Antibody Fv variants against the multifunctional methyltransferase subunit TRM112-like protein

Target, multifunctional methyltransferase subunit TRM112-like protein: MKLLTHNMLTSKCMKGVTVGYPLKINAFDVKVSEVDFNPEFVSRIIPKLDWNVLYNAAESIGQVEDMPKSIVDDYENNTDFLKKVHRVLLEVEVINGELVCPETGRKFPISNGIPNMLLNEDEV

Starting Fv (VH and VL, each numbered sequentially): VH: QVELVQSGAEVKKPGESLKISCKGSGYSFGYFFLGWVRQAPGKGLEWMGEIFPQEGIIEYSPSFQGQVTISADKSISTAYLQWSSLKASDTAMYYCARDGDFSTAFAYWGQGTLVTVSS VL: DIALTQPASVSGSPGQSITISCTGTSSDVLKYEPVSWYQQHPGKAPKLMIYEDSKRASGVSNRFSGSKSGNTASLTISGLQAEDEADYYCSSFIKPIRVTVFGGGTKLTVL

The predicted pose of the binder on its target:
């Protein structure tokens, strides 16, 4: 599971859940793999990100490194910042672990980098 | 240069399925959020959801979760909105819209697809 | 539930200035989330006028300006013209729940 995917996942469709965001990460295995840098994509996605959630997620799995606590001004022209975002957002991956609903404690397994967000009929 | 062209108007009966399309051109289709917006006759705008085609990320409004399916085919730069069983209350104008280059605002809009569901 | 409240209608005379408000139902929702404004003429698709609270979209007249104070955003139209008669919608992407919300819309009449 890429941290981009984590930033956008919620359990809000679950019965009794009002927000369901962010999901807590319990990482068992974390991998960092090279992904081709696309500065246009990274610049575009930043307005959609909850930055604090991304920062805290990266910190919780030991991958925050030198990432700024806030989005820098004029980031679309700051290649060094965009590379830091790219690494955390796309190159860091939770291979095995679980996501936990912050309201109900419901666990969603992550296997081979894929979170299973499927709900049973009695959970909707 | 950016253009969103939607499929033509539809007249359907309740219980029928429907898939409408939005073709994007003039930009890198997979790397932009593309949203679907409903407008019932004489009513306001309602966000239904959006897709980021490159990563297959789909977000739904809680009001439309389970009511419609959003999808895309990157090979033909086309997004879809689909119903398995239409209701009369699905009668509306449906717009596709793309985010701006550095904003969450919808900078580009399709012409709309009018869907009429009548018994 | 998060909603954006707009007046149902506003009116003004040619050459006057008018302001359309947009208020979140939660006291903090718009404080932290950028607001955009759309104009819609009858039978037409919406057009983006203002984004990120106060930035004008490409090709939009400087008669249109946006502002935000706390949980209330405002669209101001100066030097009203007949073609400004339309419906106006505010909108915001609400990051904590990852949804976009539109206001109920405001019908502007130019008298």
């Amino acid at each position: 599971m890429k941290l981009l995917t984590h930033n956008m996942l919620t359990s809000k469709c679950m019965k009794g859940v009002t927000v369901g965001y962010p999901l807590k990460i319990n990482a068992f295995d974390v991998k960092v793999s090279e992904v081709d840098f696309n500065p246009e994509f990274v610049s575009r996605i930043i307005p959609k990100l909850d930055w604090n959630v991304l920062y805290n997620a990266a910190e919780s799995i030991g991958q925050v490194e030198d990432m700024p606590k806030s989005i820098v001004d004029d980031y679309e022209n700051n290649t060094d910042f965009l590379k830091k975002v790219h690494r955390v957002l796309l190159e860091v991956e939770v291979i095995n672990g679980e996501l936990v609903c912050p309201e109900t404690g419901r666990k969603f397994p992550i296997s081979n980098g894929i979170p299973n967000m499927l709900l049973n009929e009695d959970e909707v | 240069q950016v253009e969103l062209v939607q499929s033509g108007a539809e007249v359907k009966k309740p219980g029928e399925s429907l898939k409408i399309s939005c073709k994007g051109s003039g930009y890198s289709f997979g790397y932009f959020f593309l949203g679907w917006v409903r407008q019932a006759p004489g009513k306001g705008l309602e966000w239904m959801g959006e897709i980021f085609p490159q990563e297959g990320i789909i977000e739904y409004s809680p009001s439309f979760q389970g009511q419609v399916t959003i999808s895309a085919d990157k090979s033909i730069s086309t997004a879809y909105l689909q119903w398995s069983s239409l209701k009369a209350s699905d009668t509306a104008m449906y717009y596709c819209a793309r985010d701006g280059d550095f904003s969450t605002a919808f900078a580009y809009w399709g012409q709309g697809t009018l869907v009429t569901v009548s018994s | 539930d998060i909603a954006l409240t707009q007046p149902a209608s506003v009116s003004g005379s040619p050459g006057q200035s008018i302001t359309i408000s947009c208020t979140g139902t939660s006291s903090d929702v718009l404080k932290y989330e950028p607001v955009s404004w759309y104009q819609q003429h009858p039978g037409k698709a919406p057009k983006l006028m203002i984004y990120e609270d106060s930035k004008r979209a490409s090709g939009v007249s400087n008669r249109f300006s946006g502002s935000k104070s706390g949980n209330t955003a405002s669209l101001t139209i100066s030097g009203l013209q007949a073609e400004d008669e339309a419906d106006y919608y505010c909108s915001s992407f609400i990051k904590p729940i990852r949804v976009t919300v539109f206001g109920g819309g405001t019908k502007l009449t130019v008298l």

All structures and binding outcomes below were computed predictions, not measurements.

Trial 1. The starting Fv, as the current lead, received VH F32->V/VH F102->W/VL R98->H. VH F32 had contacted target R44, and VH F102 target S43 and E76. VL R98 had hydrogen-bonded to the target backbone at N7 and K48 and touched N7, M8, T10 and Y21. The predicted interaction was essentially undisturbed, and the changes were not kept. VH V32 and W102 preserved the old contacts, while VL H98 reached only target M8. New contacts, from VH W102 to target R44 and VH Y31 to target N38 and E40, may have offset the losses.

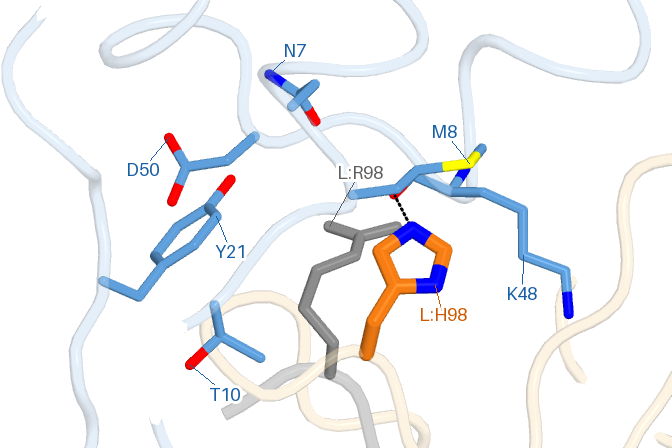
VL R98->H, with the old side chain gray, the new one orange, and target N7, M8, T10, Y21 and K48 blue. The close-ups each come from a single predicted structure, whose polar contacts are dashed; a bond that most other predictions lack is treated as absent in the text.

Trial 2. VH F102->P replaced the CDR-H3 ring lying against target S43 and E76. The variant came out ahead of the current lead in the prediction and was adopted. The proline made no persistent target contact, while VH F52 gained one with target L4. Proline may have favored a useful loop shape.

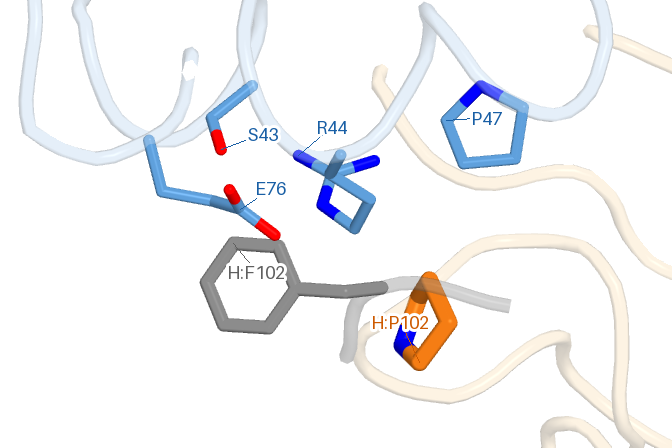
VH F102->P beside target S43, R44, P47 and E76.

Trial 3. VH D101->Y changed an aspartate that only grazed target R44. Predicted affinity was reduced, and the aspartate stayed. The tyrosine contacted target S43, R44, P47 and E76, hydrogen-bonding to the S43 backbone and to E76, while VH Q65 lost target C13. The added contacts perhaps could not repay the removal of a negative charge near target R44.

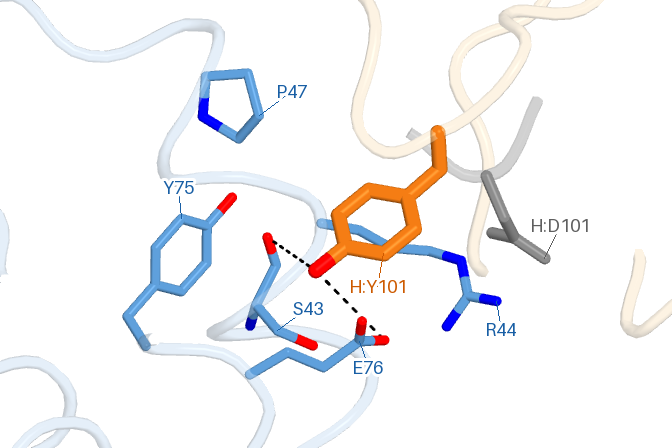
VH D101->Y with target S43, R44, P47 and E76.

Trial 4. VH Y31->L/VH F33->Y/VH E59->R spanned two loops. VH Y31 had touched target F41 and made a backbone hydrogen bond to target R44. VH F33 had rested against target M8, I45 and K48, and VH E59 had skimmed target M8, T10 and K12. The changes yielded a far looser predicted binder and were dropped. The complex could not be modelled reliably, so contacts could not explain the loss.

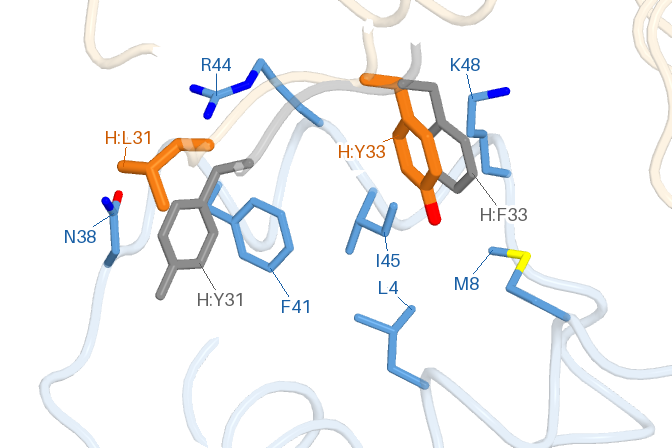
VH Y31->L/VH F33->Y with target M8, F41, R44, I45 and K48.

Trial 5. VL P96->S altered a CDR-L3 proline in marginal contact with target V19 and Y21. The variant's modelled affinity was higher than that of the current lead, which it replaced. Serine merely brushed the same residues and target D50. The contacts offered little explanation, though releasing proline's backbone constraint may have helped.

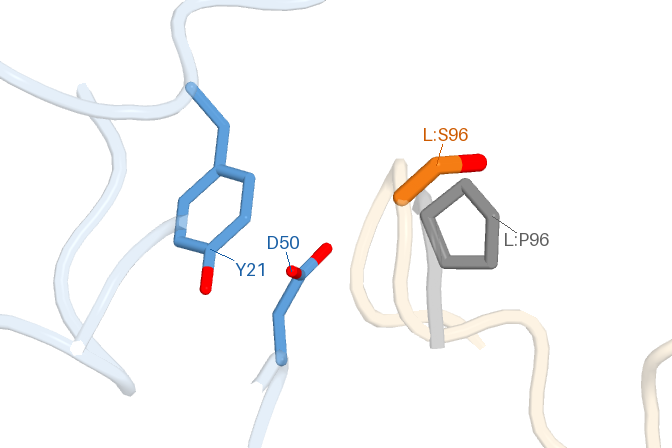
VL P96->S near target Y21 and D50.

Trial 6. Before VH F32->M/VH F33->L/VH G100->N, VH F32 had contacted target R44, VH G100 had grazed it, and VH F33 had met target M8, I45 and K48. Computed binding worsened greatly, and the current lead stood. VH M32 still met target R44, but VH L33 lost target M8 and VH N100 had no stable partner. The VH Y31 backbone bond to target R44 and a VH S103 contact with target P47 also disappeared. Poorer hydrophobic packing was a plausible cause, but no change was isolated.

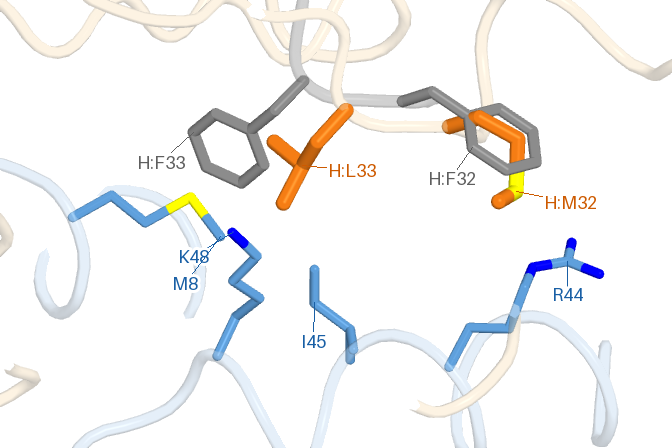
VH F32->M/VH F33->L with target M8, R44, I45 and K48.

Trial 7. VL I97->L changed a residue that touched target V19 and hydrogen-bonded through its backbone to target K12. The predicted interaction was undisturbed, and isoleucine was retained. Leucine reproduced both contacts, suggesting that either aliphatic shape suited this site.

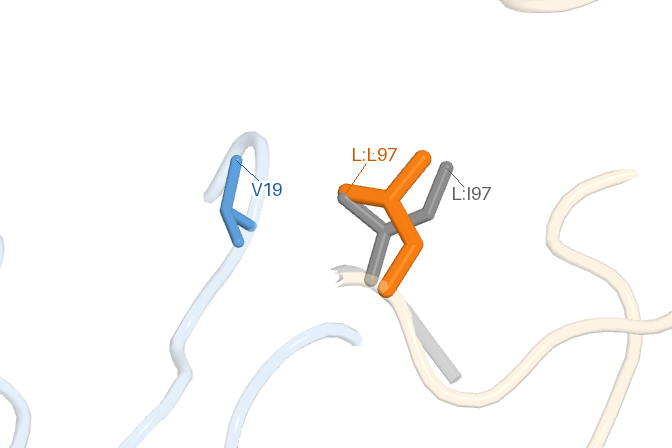
VL I97->L beside target V19.

Trial 8. In VH F52->Y/VH I57->F/VL R98->V, the outgoing phenylalanine had contacted target L4 and F41, and the isoleucine target T5 and M8. The arginine had lain against target M8, T10 and Y21, with hydrogen bonds to N7, K12 and K48. The variant was predicted to fall far behind the current lead and was discarded. All three positions kept their packing partners, but the arginine's hydrogen bonds vanished and VH S103 lost target P47. Because trial 1 had tolerated replacing that arginine, the bulkier CDR-H2 residues may have contributed.

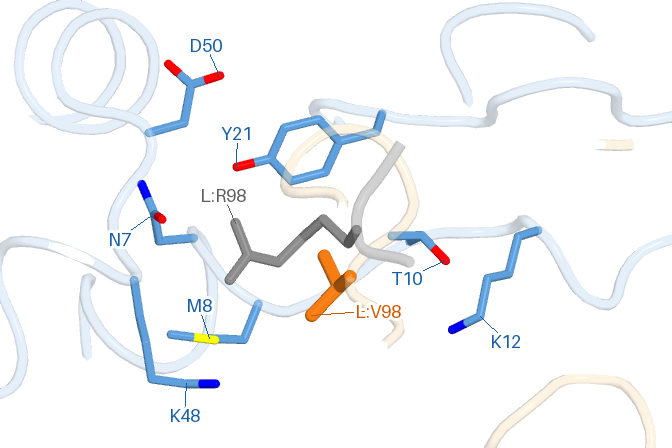
VL R98->V with target N7, M8, T10, K12, Y21 and K48.

Trial 9. VH F52->L replaced the ring contacting target L4 and F41. Predicted affinity improved, and the change was carried forward. Leucine kept only the target F41 contact, while VH E59 gained target M8 and VL K95 gained target K48. A smaller hydrophobic side chain possibly let the surrounding interface settle closer.

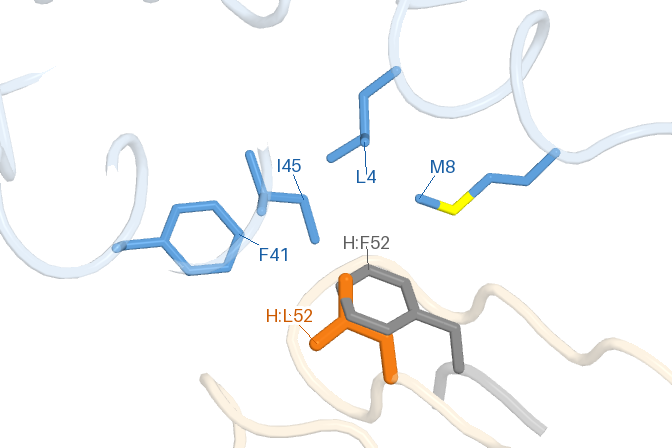
VH F52->L among target L4, M8, F41 and I45.

Trial 10. VH I57->H altered a residue resting on target L4, T5 and M8. It yielded a looser binder in the model and was not kept. Histidine held only target M8. VH E59 traded target M8 for a salt bridge to target K12, VH Y60 lost its backbone bond to that lysine, and VL K95 lost target K48. A polar ring probably suited the largely nonpolar patch less well than isoleucine.

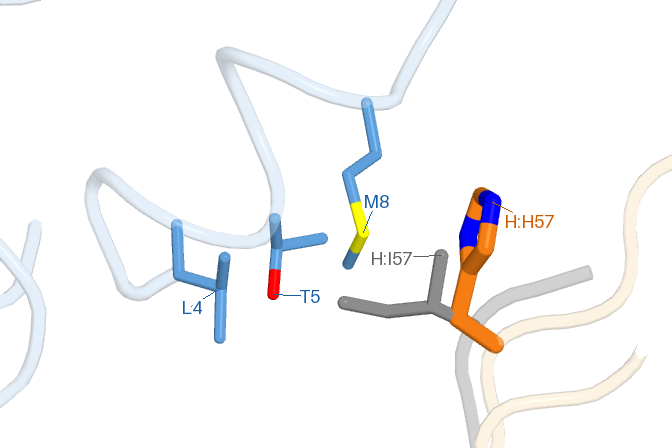
VH I57->H with target L4, T5 and M8.

Trial 11. VH F32->Y added a hydroxyl to the ring lying against target R44. The variant's computed affinity was about the same as that of the current lead, which remained in place. Tyrosine preserved the packing and hydrogen-bonded to target R44, a bond perhaps worth little more than those to water that it displaced.

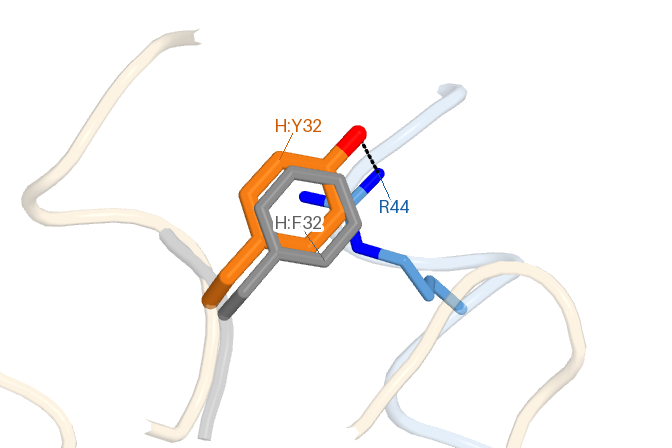
VH F32->Y beside target R44.

Trial 12. VH E59->T shortened a side chain in contact with target M8. Predicted binding held steady, and glutamate was retained. Threonine scarcely reached target M8, and the VH Y60 backbone bond to target K12 was lost, suggesting that neither contact was essential.

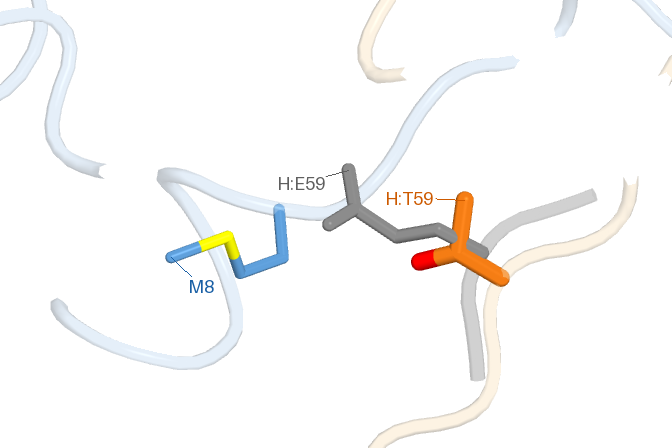
VH E59->T near target M8.

Trial 13. VH F32->Y/VH D99->L/VL T100->R changed, respectively, a ring against target R44, an aspartate salt-bridged to target K48 and a threonine without lasting target contact. The predicted interaction was reinforced, and the variant became the current lead. VH Y32 hydrogen-bonded to target R44, and VH L99 lay against target K48. New salt bridges joined VH E59 to target K48 and VH D101 to target R44, possibly outweighing the like charges of VL R98 and R100 near that lysine. Since VH F32->Y alone had been neutral, the gain presumably required at least one of the other changes.

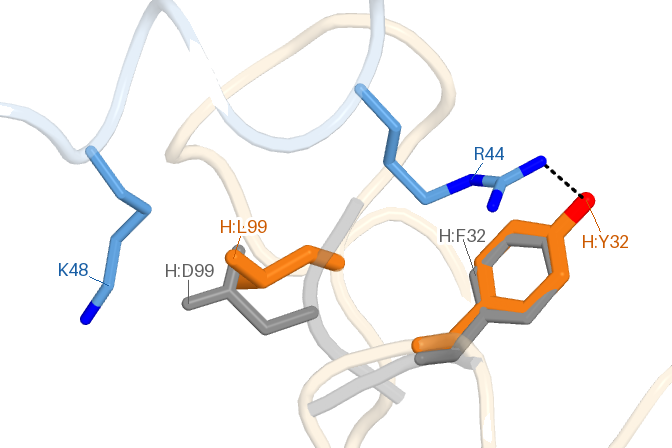
VH F32->Y/VH D99->L with target R44 and K48.

Trial 14. VH Y31->D replaced a residue that touched target F41 and made a backbone hydrogen bond to target R44. The prediction placed it level with the current lead, so tyrosine stayed. Aspartate maintained both contacts, implying that the ring was dispensable.

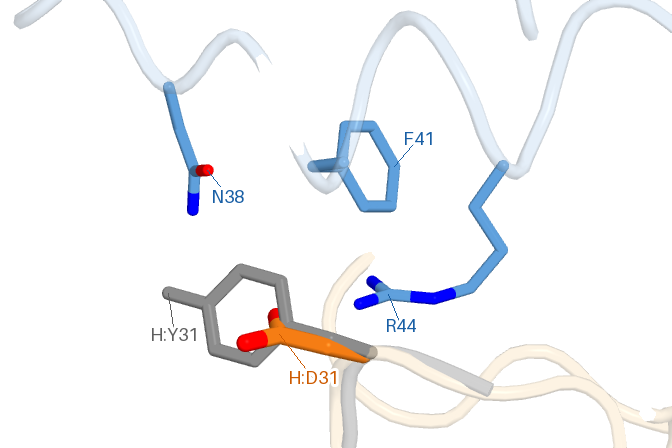
VH Y31->D with target N38, F41 and R44.

Trial 15. VL K95->Y changed a lysine lying along target K48, L49 and D50. Expected affinity was reduced, and the change was dropped. Tyrosine contacted target P47, K48 and L49 and hydrogen-bonded to the P47 backbone, but no longer met D50. VL I97 regained a backbone bond to target K12, while VH Y31 lost its own to target R44. Removing a positive charge beside target D50 may have outweighed the gains.

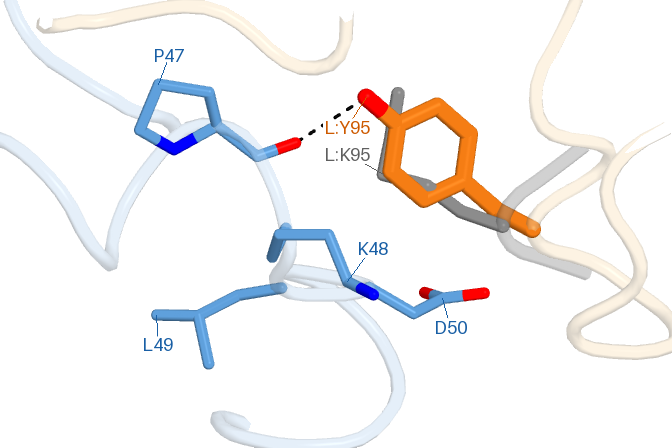
VL K95->Y with target P47, K48, L49 and D50.

Trial 16. VL S96->R enlarged a residue at the fringe of target V19, Y21 and D50. It yielded a binder predicted to be equivalent to the current lead, and serine was kept. Arginine remained just as peripheral, which probably explained why its charge added nothing.

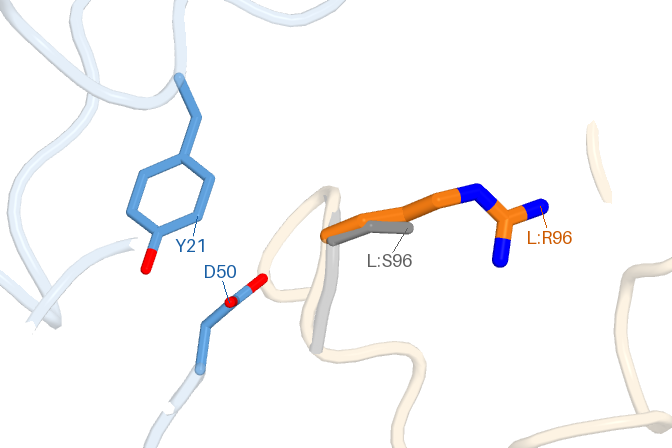
VL S96->R near target Y21 and D50.

Trial 17. VH Y32->M/VL K95->E/VL S96->G replaced the tyrosine bonded to target R44, the lysine along target K48, L49 and D50, and the peripheral serine. Modelled affinity was far lower than that of the current lead, which was retained. VH M32 touched target R44 without a hydrogen bond, VL E95 sat close to target D50, VL G96 stayed marginal, and VH E55 lost target L4. Repulsion from target D50 would fit trial 15, although the changes were not separated.

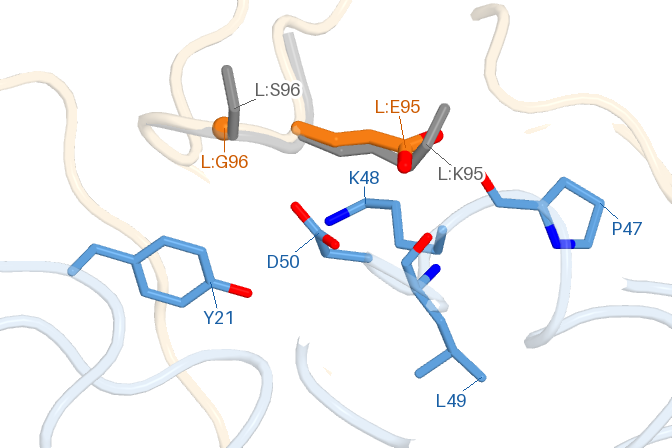
VL K95->E/VL S96->G with target Y21, K48, L49 and D50.

The best design came from trial 13 and was predicted to bind far better than the start. It carried VH F32->Y/VH F52->L/VH D99->L/VH F102->P/VL P96->S/VL T100->R.

Final Fv: VH: QVELVQSGAEVKKPGESLKISCKGSGYSFGYYFLGWVRQAPGKGLEWMGEILPQEGIIEYSPSFQGQVTISADKSISTAYLQWSSLKASDTAMYYCARLGDPSTAFAYWGQGTLVTVSS VL: DIALTQPASVSGSPGQSITISCTGTSSDVLKYEPVSWYQQHPGKAPKLMIYEDSKRASGVSNRFSGSKSGNTASLTISGLQAEDEADYYCSSFIKSIRVRVFGGGTKLTVL

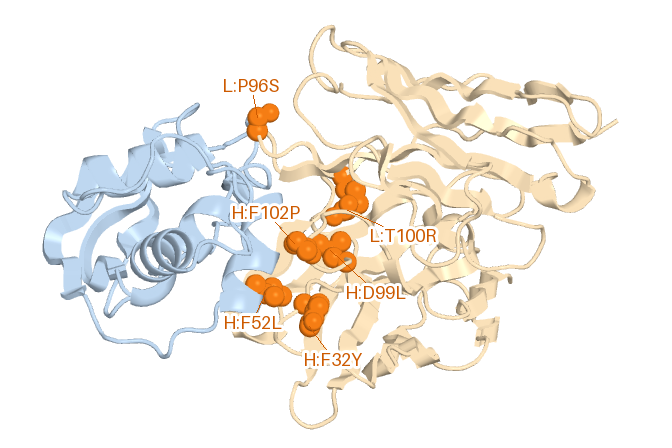
The final complex, with the target pale blue, the binder pale orange and side chains differing from the start as orange spheres.

The predictions favored surrounding target K48 with acids (VH E50 and E59) and packing side chains (VH F33, L99 and T104, and VL F93). Target R44 was best served by an acid at VH 101, with phenylalanine or tyrosine equally acceptable at VH 32. The nonpolar surface of target L4, M8, F41 and I45 favored aliphatic residues at VH 52 and 57, alongside VH F33. In CDR-L3, the preferred design placed VL K95 beside target D50 and VL R98 across target M8, T10 and Y21. Proline was favored at VH 102 but not at VL 96, although neither made much contact.

The predictions disfavored replacing the charges at VH 101 or VL 95 with tyrosine, despite the new hydrogen bonds, and placing histidine at VH 57. Substitution of VH F33, larger aromatics at VH 52 and 57, and an acid at VL 95 also appeared best avoided, although these were tried only in combinations.